Substitutions in a minibinder against a DUF4440 domain-containing protein

The starting design is a helical minibinder of 65 residues with no reliably predicted position on its target, a DUF4440 domain-containing protein. All structures and effects on binding described here come from calculation, not experiment.

Target sequence: MTSTEALTVPSAIREADRAVRAVIDAVCAAWAANDADAFVEPYAPDATVLLPGTFRHDREELRTAMAAAFAGPLKGSRALNEVQSVRFPGEDTALVICTRSVVLAGEDEPREESHALDSWVLSASDGAWWVRGFHGCPAHQA

Starting design: SKSFRERVYEEFFEIFKAYYKKVKEEGGDLEALKKKHREKVRSFHGKVGDDLFDKIYEKIEKELN

Predicted complex (target, then binder):
């Protein structure tokens, strides 16, 4: 009855999946470099970031916060990210779920309390994918 | 260049049309195929993708019937 159509994925979707994953990799690499400017570069100017008790209203607020973090408590740290899913609801939007944990300077293992499930909302515009929203949710016991 | 939305529309249209034509020529179950294609669009875009699916299938059915 049915053919192998279920295995065929439009090249645009494969390219978008790769591009979206590359955005997340770039943010992770910028964290490892402790580079706040690079960290926010893939964010849209009006992107929002939500963390427990914290709301960054735009890209510049995020940059300032990350610069302070990389000069202080996150100095020398790196993030361990793993993409769990990438979905494209609607015609120009990507939703990404990642696990995240953080390895602090001088430590060999990620901190258990740093474990999180992150939602990323990205949109396509001007030939690229831009982070519009980020929500970090702790994944450890409260 | 073409937007992500335009590229997805064009590529799904060509993919679905090729399968539709093959199944029709073989005397197969076009309604089962249509259901599978709707589910495939939904797997990438969710239920809001039904608008895209409907546009694609309207054009396929006009061209091949």
């Amino acid at each position: 009855m049915t053919s192998t159509e279920a295995l065929t994925v439009p090249s645009a979707i494969r390219e978008a999946d790769r591009a979206v994953r590359a955005v997340i990799d770039a943010v992770c690499a910028a964290w490892a470099a402790n580079d706040a400017d690079a960290f926010v570069e893939p964010y849209a100017p009006d992107a929002t970031v939500l963390l427990p008790g914290t709301f960054r209203h735009d890209r510049e607020e995020l940059r300032t916060a990350m610069a302070a973090a990389f000069a202080g408590p996150l100095k020398g740290s790196r993030a361990l990210n793993e993409v769990q899913s990438v979905r494209f609801p609607g015609e120009d939007t990507a939703l990404v779920i990642c696990t995240r944990s953080v390895v602090l300077a001088g430590e060999d293992e990620p901190r258990e309390e740093s474990h999180a499930l992150d939602s990323w909302v990205l949109s396509a515009s001007d030939g690229a994918w831009w982070v519009r929203g980020f929500h970090g949710c702790p994944a450890h016991q409260a | 260049s073409k937007s992500f939305r335009e590229r997805v529309y064009e590529e799904f249209f060509e993919i679905f049309k090729a399968y539709y034509k093959k199944v029709k020529e073989e005397g197969g179950d076009l309604e089962a195929l249509k259901k599978k294609h709707r589910e495939k669009v939904r797997s990438f875009h969710g239920k809001v993708g039904d608008d895209l699916f409907d546009k694609i299938y309207e054009k396929i059915e006009k061209e091949l019937n």

Each candidate is built from and compared with the parent sequence, the best design so far. Its substitutions carry forward only if it is favored.

The first candidate changes R to Y at position 5, in the binder's first helix, and K to F at position 40, in its second. Neither old residue has dependable contacts. The calculation strongly favors the pair, and both enter the parent sequence. Binder Y5 rests against target E91 and makes a backbone hydrogen bond to target D92, while binder F40 lies on target loop residues L7, T8 and V9. A ring probably suits this largely nonpolar stretch better than a charged lysine, though neither substitution can be credited alone.

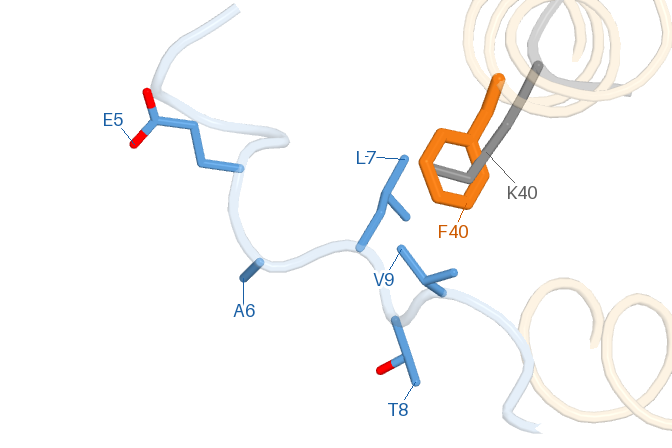
K to F at position 40 beside target E5 to V9, with the old side chain gray, the new one orange and target residues blue. The close-ups each come from a single predicted structure, whose polar contacts are dashed; the discussion ignores those that don't recur across predictions.

Next come R to F at position 7 and I to K at position 15, both in the first helix. The arginine touches target A12 and forms a salt bridge with target E15; the isoleucine meets target T8 and P10. This candidate is strongly disfavored. It has no dependable placement, plausibly because it gives up a charge pair and a nonpolar contact together.

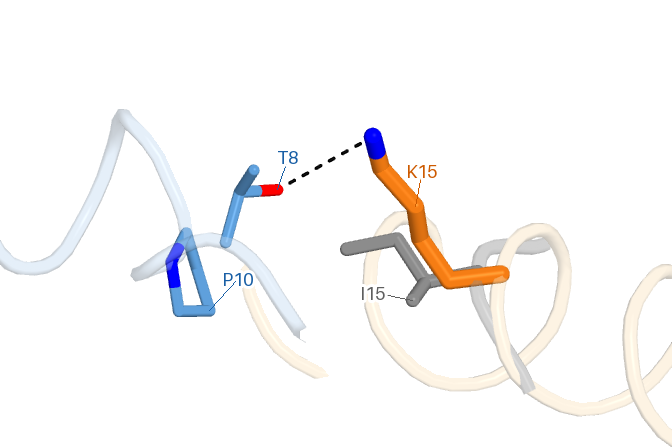
I to K at position 15, with target T8 and P10.

R to D at position 7 alters only the partner of target A12 and E15. The calculation disfavors it heavily. Aspartate just grazes target A12, and the salt bridge is gone; its negative charge may also repel target E15.

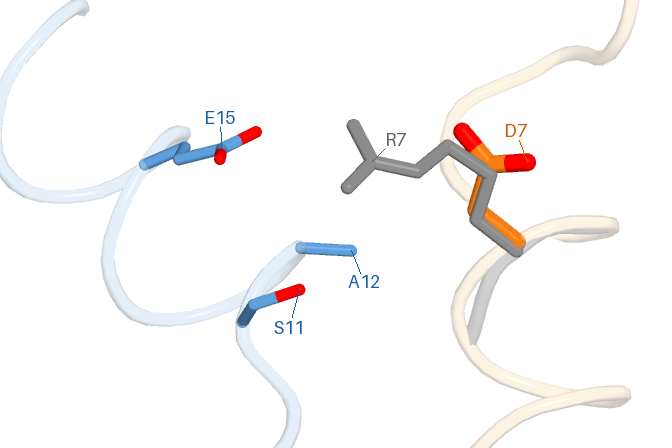
R to D at position 7, with target S11, A12 and E15.

R to N at position 7 is paired with F to M at position 40, replacing that same arginine and the ring on target L7, T8 and V9. Together they are strongly disfavored. Methionine keeps those loop contacts, whereas asparagine hardly reaches target A12. The missing salt bridge probably contributes, but the effects are not separated.

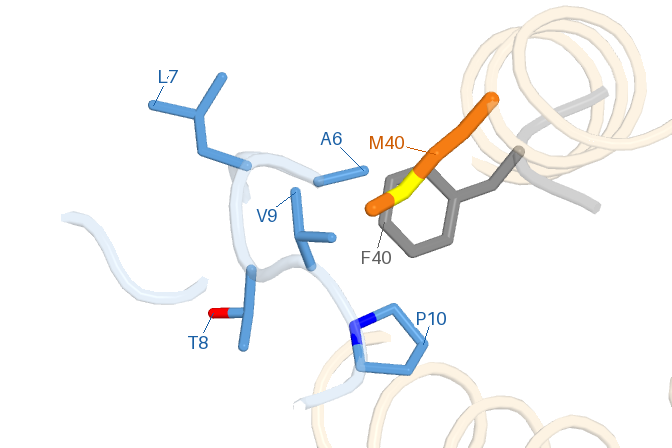
F to M at position 40, with target A6 to P10.

Another candidate combines F to M at position 40, on the same loop, with V to Q at position 48, where the third helix touches target P89. The calculation disfavors it. Methionine retains the ring's partners, and glutamine hydrogen bonds to the backbone of target G90. That bond may not repay the loss of nonpolar packing, although either substitution could be responsible.

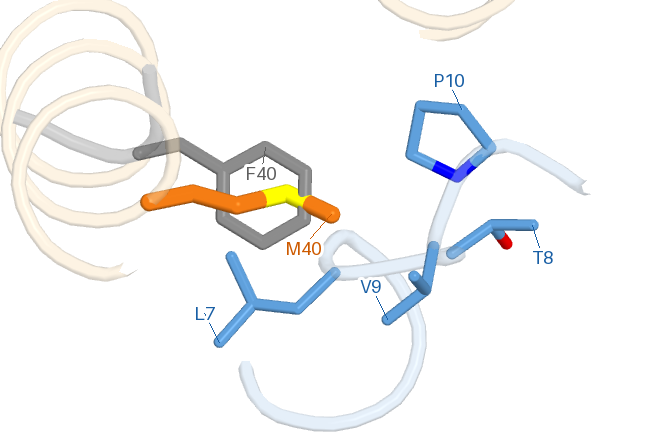
F to M at position 40, with target L7 to P10.

H to F at position 45, in the second helix, replaces a histidine that hydrogen bonds to the backbone of target F88. This substitution is favored and joins the parent sequence. The new ring nestles against target I13 and F88, suggesting that covering these hydrophobic residues is worth more than the polar bond.

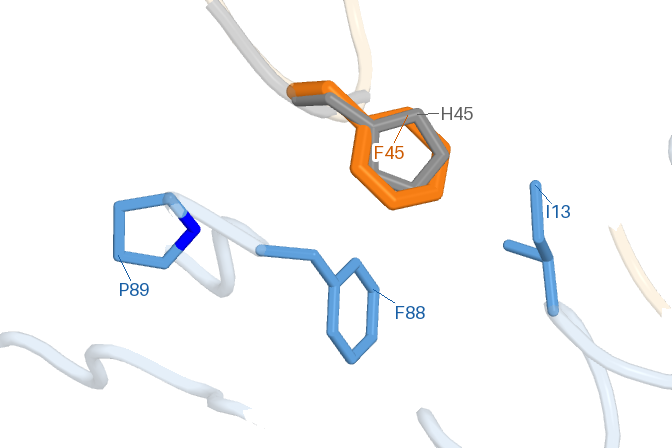
H to F at position 45, with target I13, F88 and P89.

E to F at position 11 changes a first-helix glutamate that lies against target P10 and S11, hydrogen bonding to S11 and to the backbone of target S11 and A12. The result is strongly disfavored by the calculation, and no reliable binding arrangement remains. Those residues begin a target helix, where exposed backbone NH groups probably welcome a carboxylate; phenylalanine cannot replace such bonds.

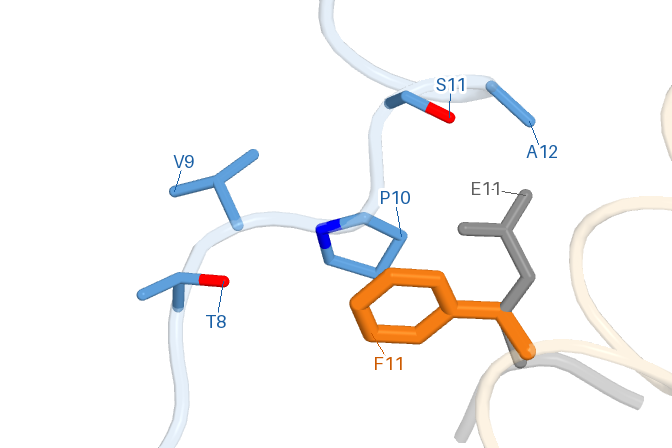
E to F at position 11, with target T8 to A12.

With R to H at position 7, the residue contacting target A12 and E15 becomes a small ring. The calculation disfavors this. Histidine only brushes target A12, and binder I15 loses its contact with target P10. Shorter and mostly uncharged, histidine seems unable to stand in for arginine in the salt bridge.

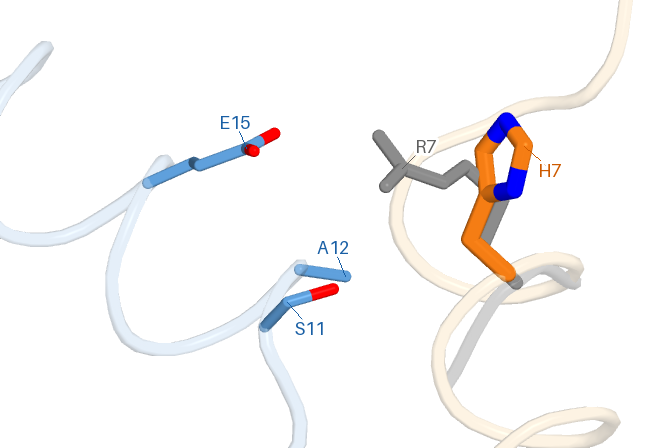
R to H at position 7, with target S11, A12 and E15.

F to A at position 4 concerns a first-helix residue that sits among target A12, I13, A16, F88, D92 and W129 and makes a backbone hydrogen bond to that D92. It is disfavored by a wide margin. The binder has no settled position, probably because a methyl group leaves this mostly hydrophobic pocket empty.

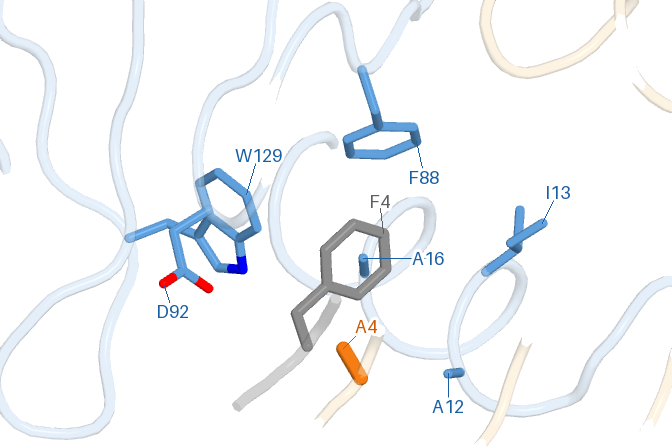
F to A at position 4, with target A12, I13, A16, F88, D92 and W129.

In the second helix, F to A at position 44 replaces a residue that touches target V9 and I13 and shares a backbone-to-backbone hydrogen bond with target F88. The calculation strongly disfavors the change. Alanine makes only glancing contact with target I13 and F88. Although it has the same backbone atoms, the ring's packing may be what holds them in bonding position.

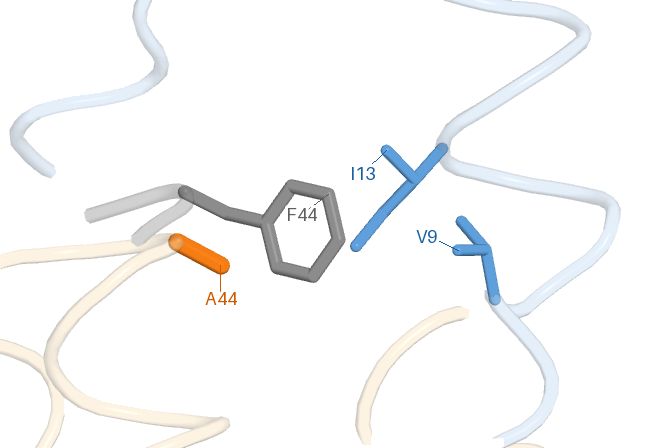
F to A at position 44, with target V9 and I13.

Next door, F to V at position 45 exchanges the ring lying on target I13 and F88. This candidate is disfavored. Valine meets target P89 instead, and binder Y5 gains a contact with target G90. Being nonpolar is apparently insufficient here without the reach to cover target I13 and F88.

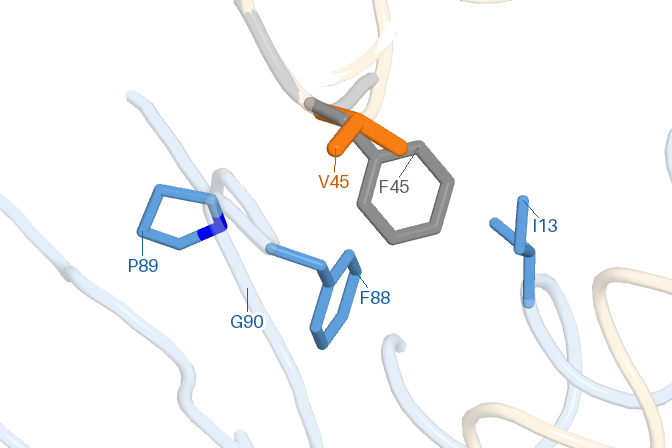
F to V at position 45, with target I13, F88, P89 and G90.

F to M at position 40 now appears alone, at the contact with target L7, T8 and V9. The calculation disfavors it. Methionine keeps target L7 and V9 but loses T8, and binder H37 parts from target L7. A broad, rigid ring probably supports this loop better than a flexible chain.

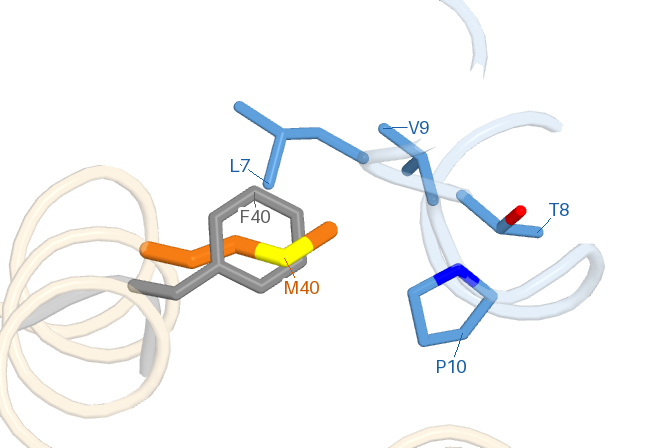
F to M at position 40, with target L7, T8, V9 and P10.

F to N at position 4 and F to I at position 12 replace the ring in the pocket by target W129 and a first-helix ring on target P10 and I13. The combination is heavily disfavored. Asparagine keeps only the backbone hydrogen bond to target D92, and isoleucine scarcely meets target P10. Binder I15 leaves target T8 and P10, and binder Y5 loses its backbone bond. New contacts from binder Y5, V8 and Y19 to target G90, P10 and S3, respectively, seem too little to compensate for the missing rings.

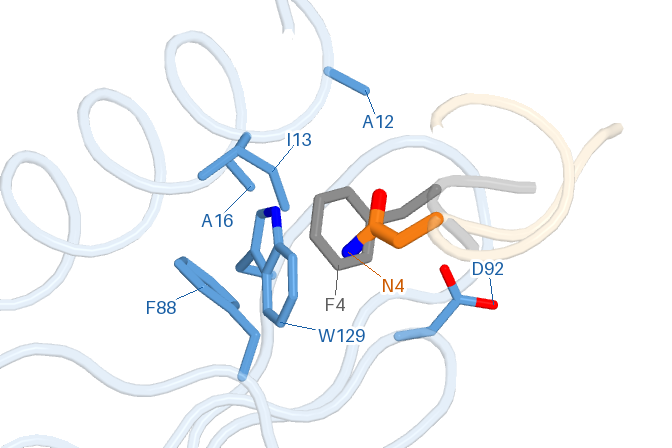
F to N at position 4, with target A12, I13, A16, F88, D92 and W129.

E to I at position 11 returns to the glutamate bonded to target S11 and A12. The calculation strongly disfavors it and cannot place the binder reliably. Since isoleucine and phenylalanine fare alike, lost hydrogen bonding is a likelier cause than either side chain's shape.

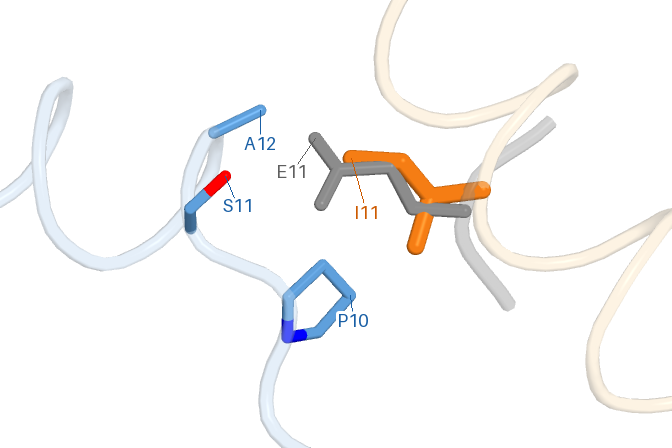
E to I at position 11, with target P10, S11 and A12.

R to N at position 7 then accompanies F to H at position 40, changing the partners of target A12 and E15 and of target L7 to V9. This pair is strongly disfavored. Asparagine only skims target A12. Histidine touches target L7 and hydrogen bonds to the backbone of target L7 and T8, while binder Y19 picks up target M1. These gains apparently cannot offset losing the salt bridge and some loop packing.

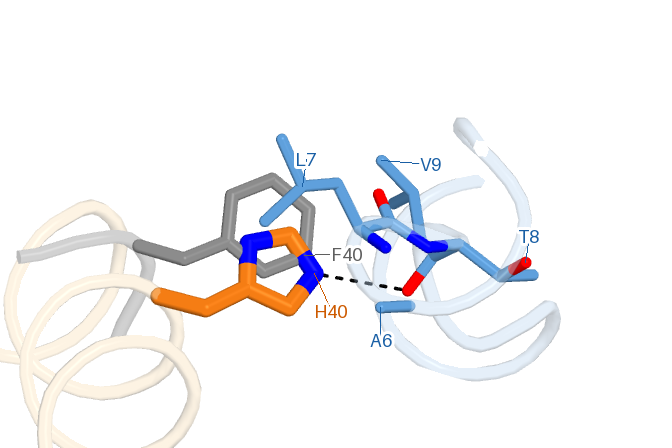
F to H at position 40, with target A6 to V9.

F to Y at position 4 comes with F to M at position 40, altering the rings in the target's W129 pocket and on its L7 to V9 loop. The calculation disfavors this sharply, leaving no trustworthy contacts to explain why. The methionine alone costs less, so tyrosine probably adds to the penalty, perhaps by burying its hydroxyl without a partner.

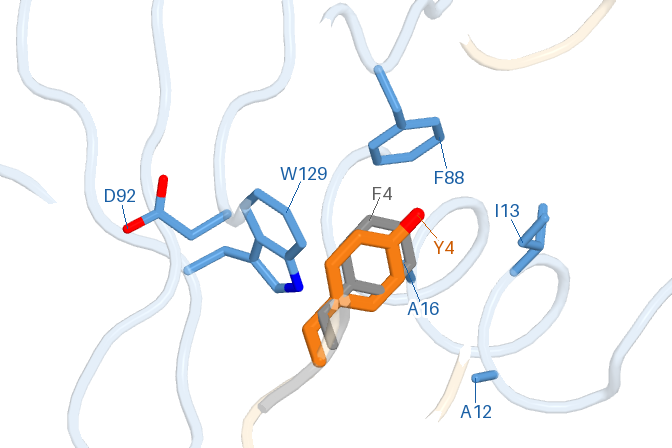
F to Y at position 4, with target A12, I13, A16, F88, D92 and W129.

F to W at position 4 enlarges the ring among target A12, I13, A16, F88, D92 and W129. It is favored by the calculation and kept. Tryptophan retains all these neighbors and hydrogen bonds to the backbone of target A12, while the backbone bond to target D92 is lost. Its indole probably fills the pocket more fully while offering a well-placed NH.

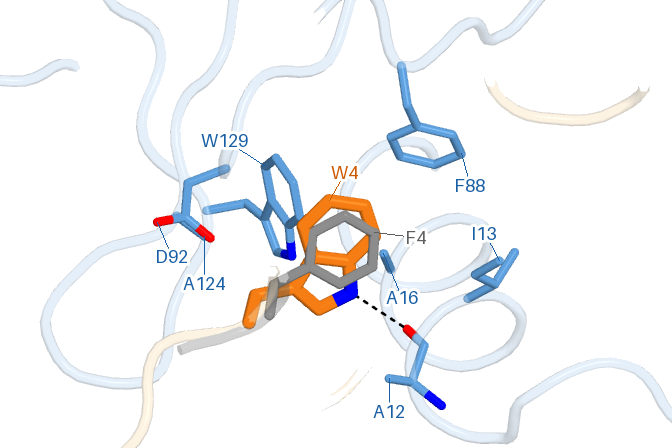
F to W at position 4, with target A12, I13, A16, F88, D92, A124 and W129.

This last candidate is the best overall. Carrying W4, Y5, F40 and F45, it is strongly favored over the starting design and has a confidently predicted interface.

Final design: SKSWYERVYEEFFEIFKAYYKKVKEEGGDLEALKKKHREFVRSFFGKVGDDLFDKIYEKIEKELN

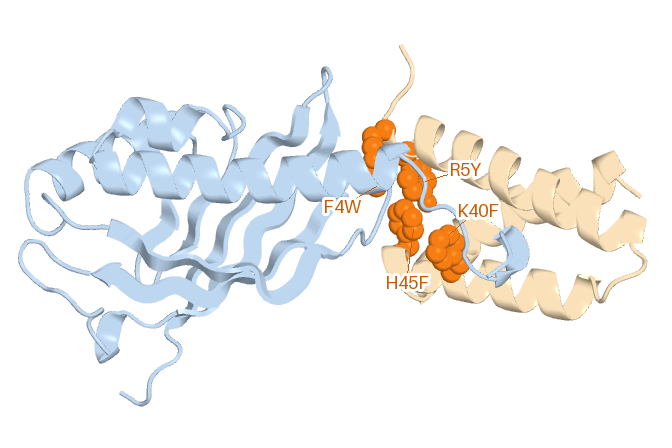
The final complex, with the target pale blue, the binder pale orange and side chains that differ from the start as orange spheres.

Against this target, the predictions favor large aromatic side chains on the nonpolar surfaces. Binder position 4 does best with tryptophan in the pocket by target W129, followed by phenylalanine. Phenylalanine is preferred at position 40 on the target's L7 to V9 loop, and at positions 44 and 45 around target I13 and F88. Binder Y5, F12, I15 and V48 add packing, though their individual worth is not isolated.

The predictions also favor specific polar partners: arginine at position 7 for target E15, and glutamate at position 11 for the start of the target helix at S11 and A12. They argue against replacing these charged residues, shrinking the aromatic ones, trading nonpolar packing for a hydrogen bond and, less certainly, putting tyrosine at position 4.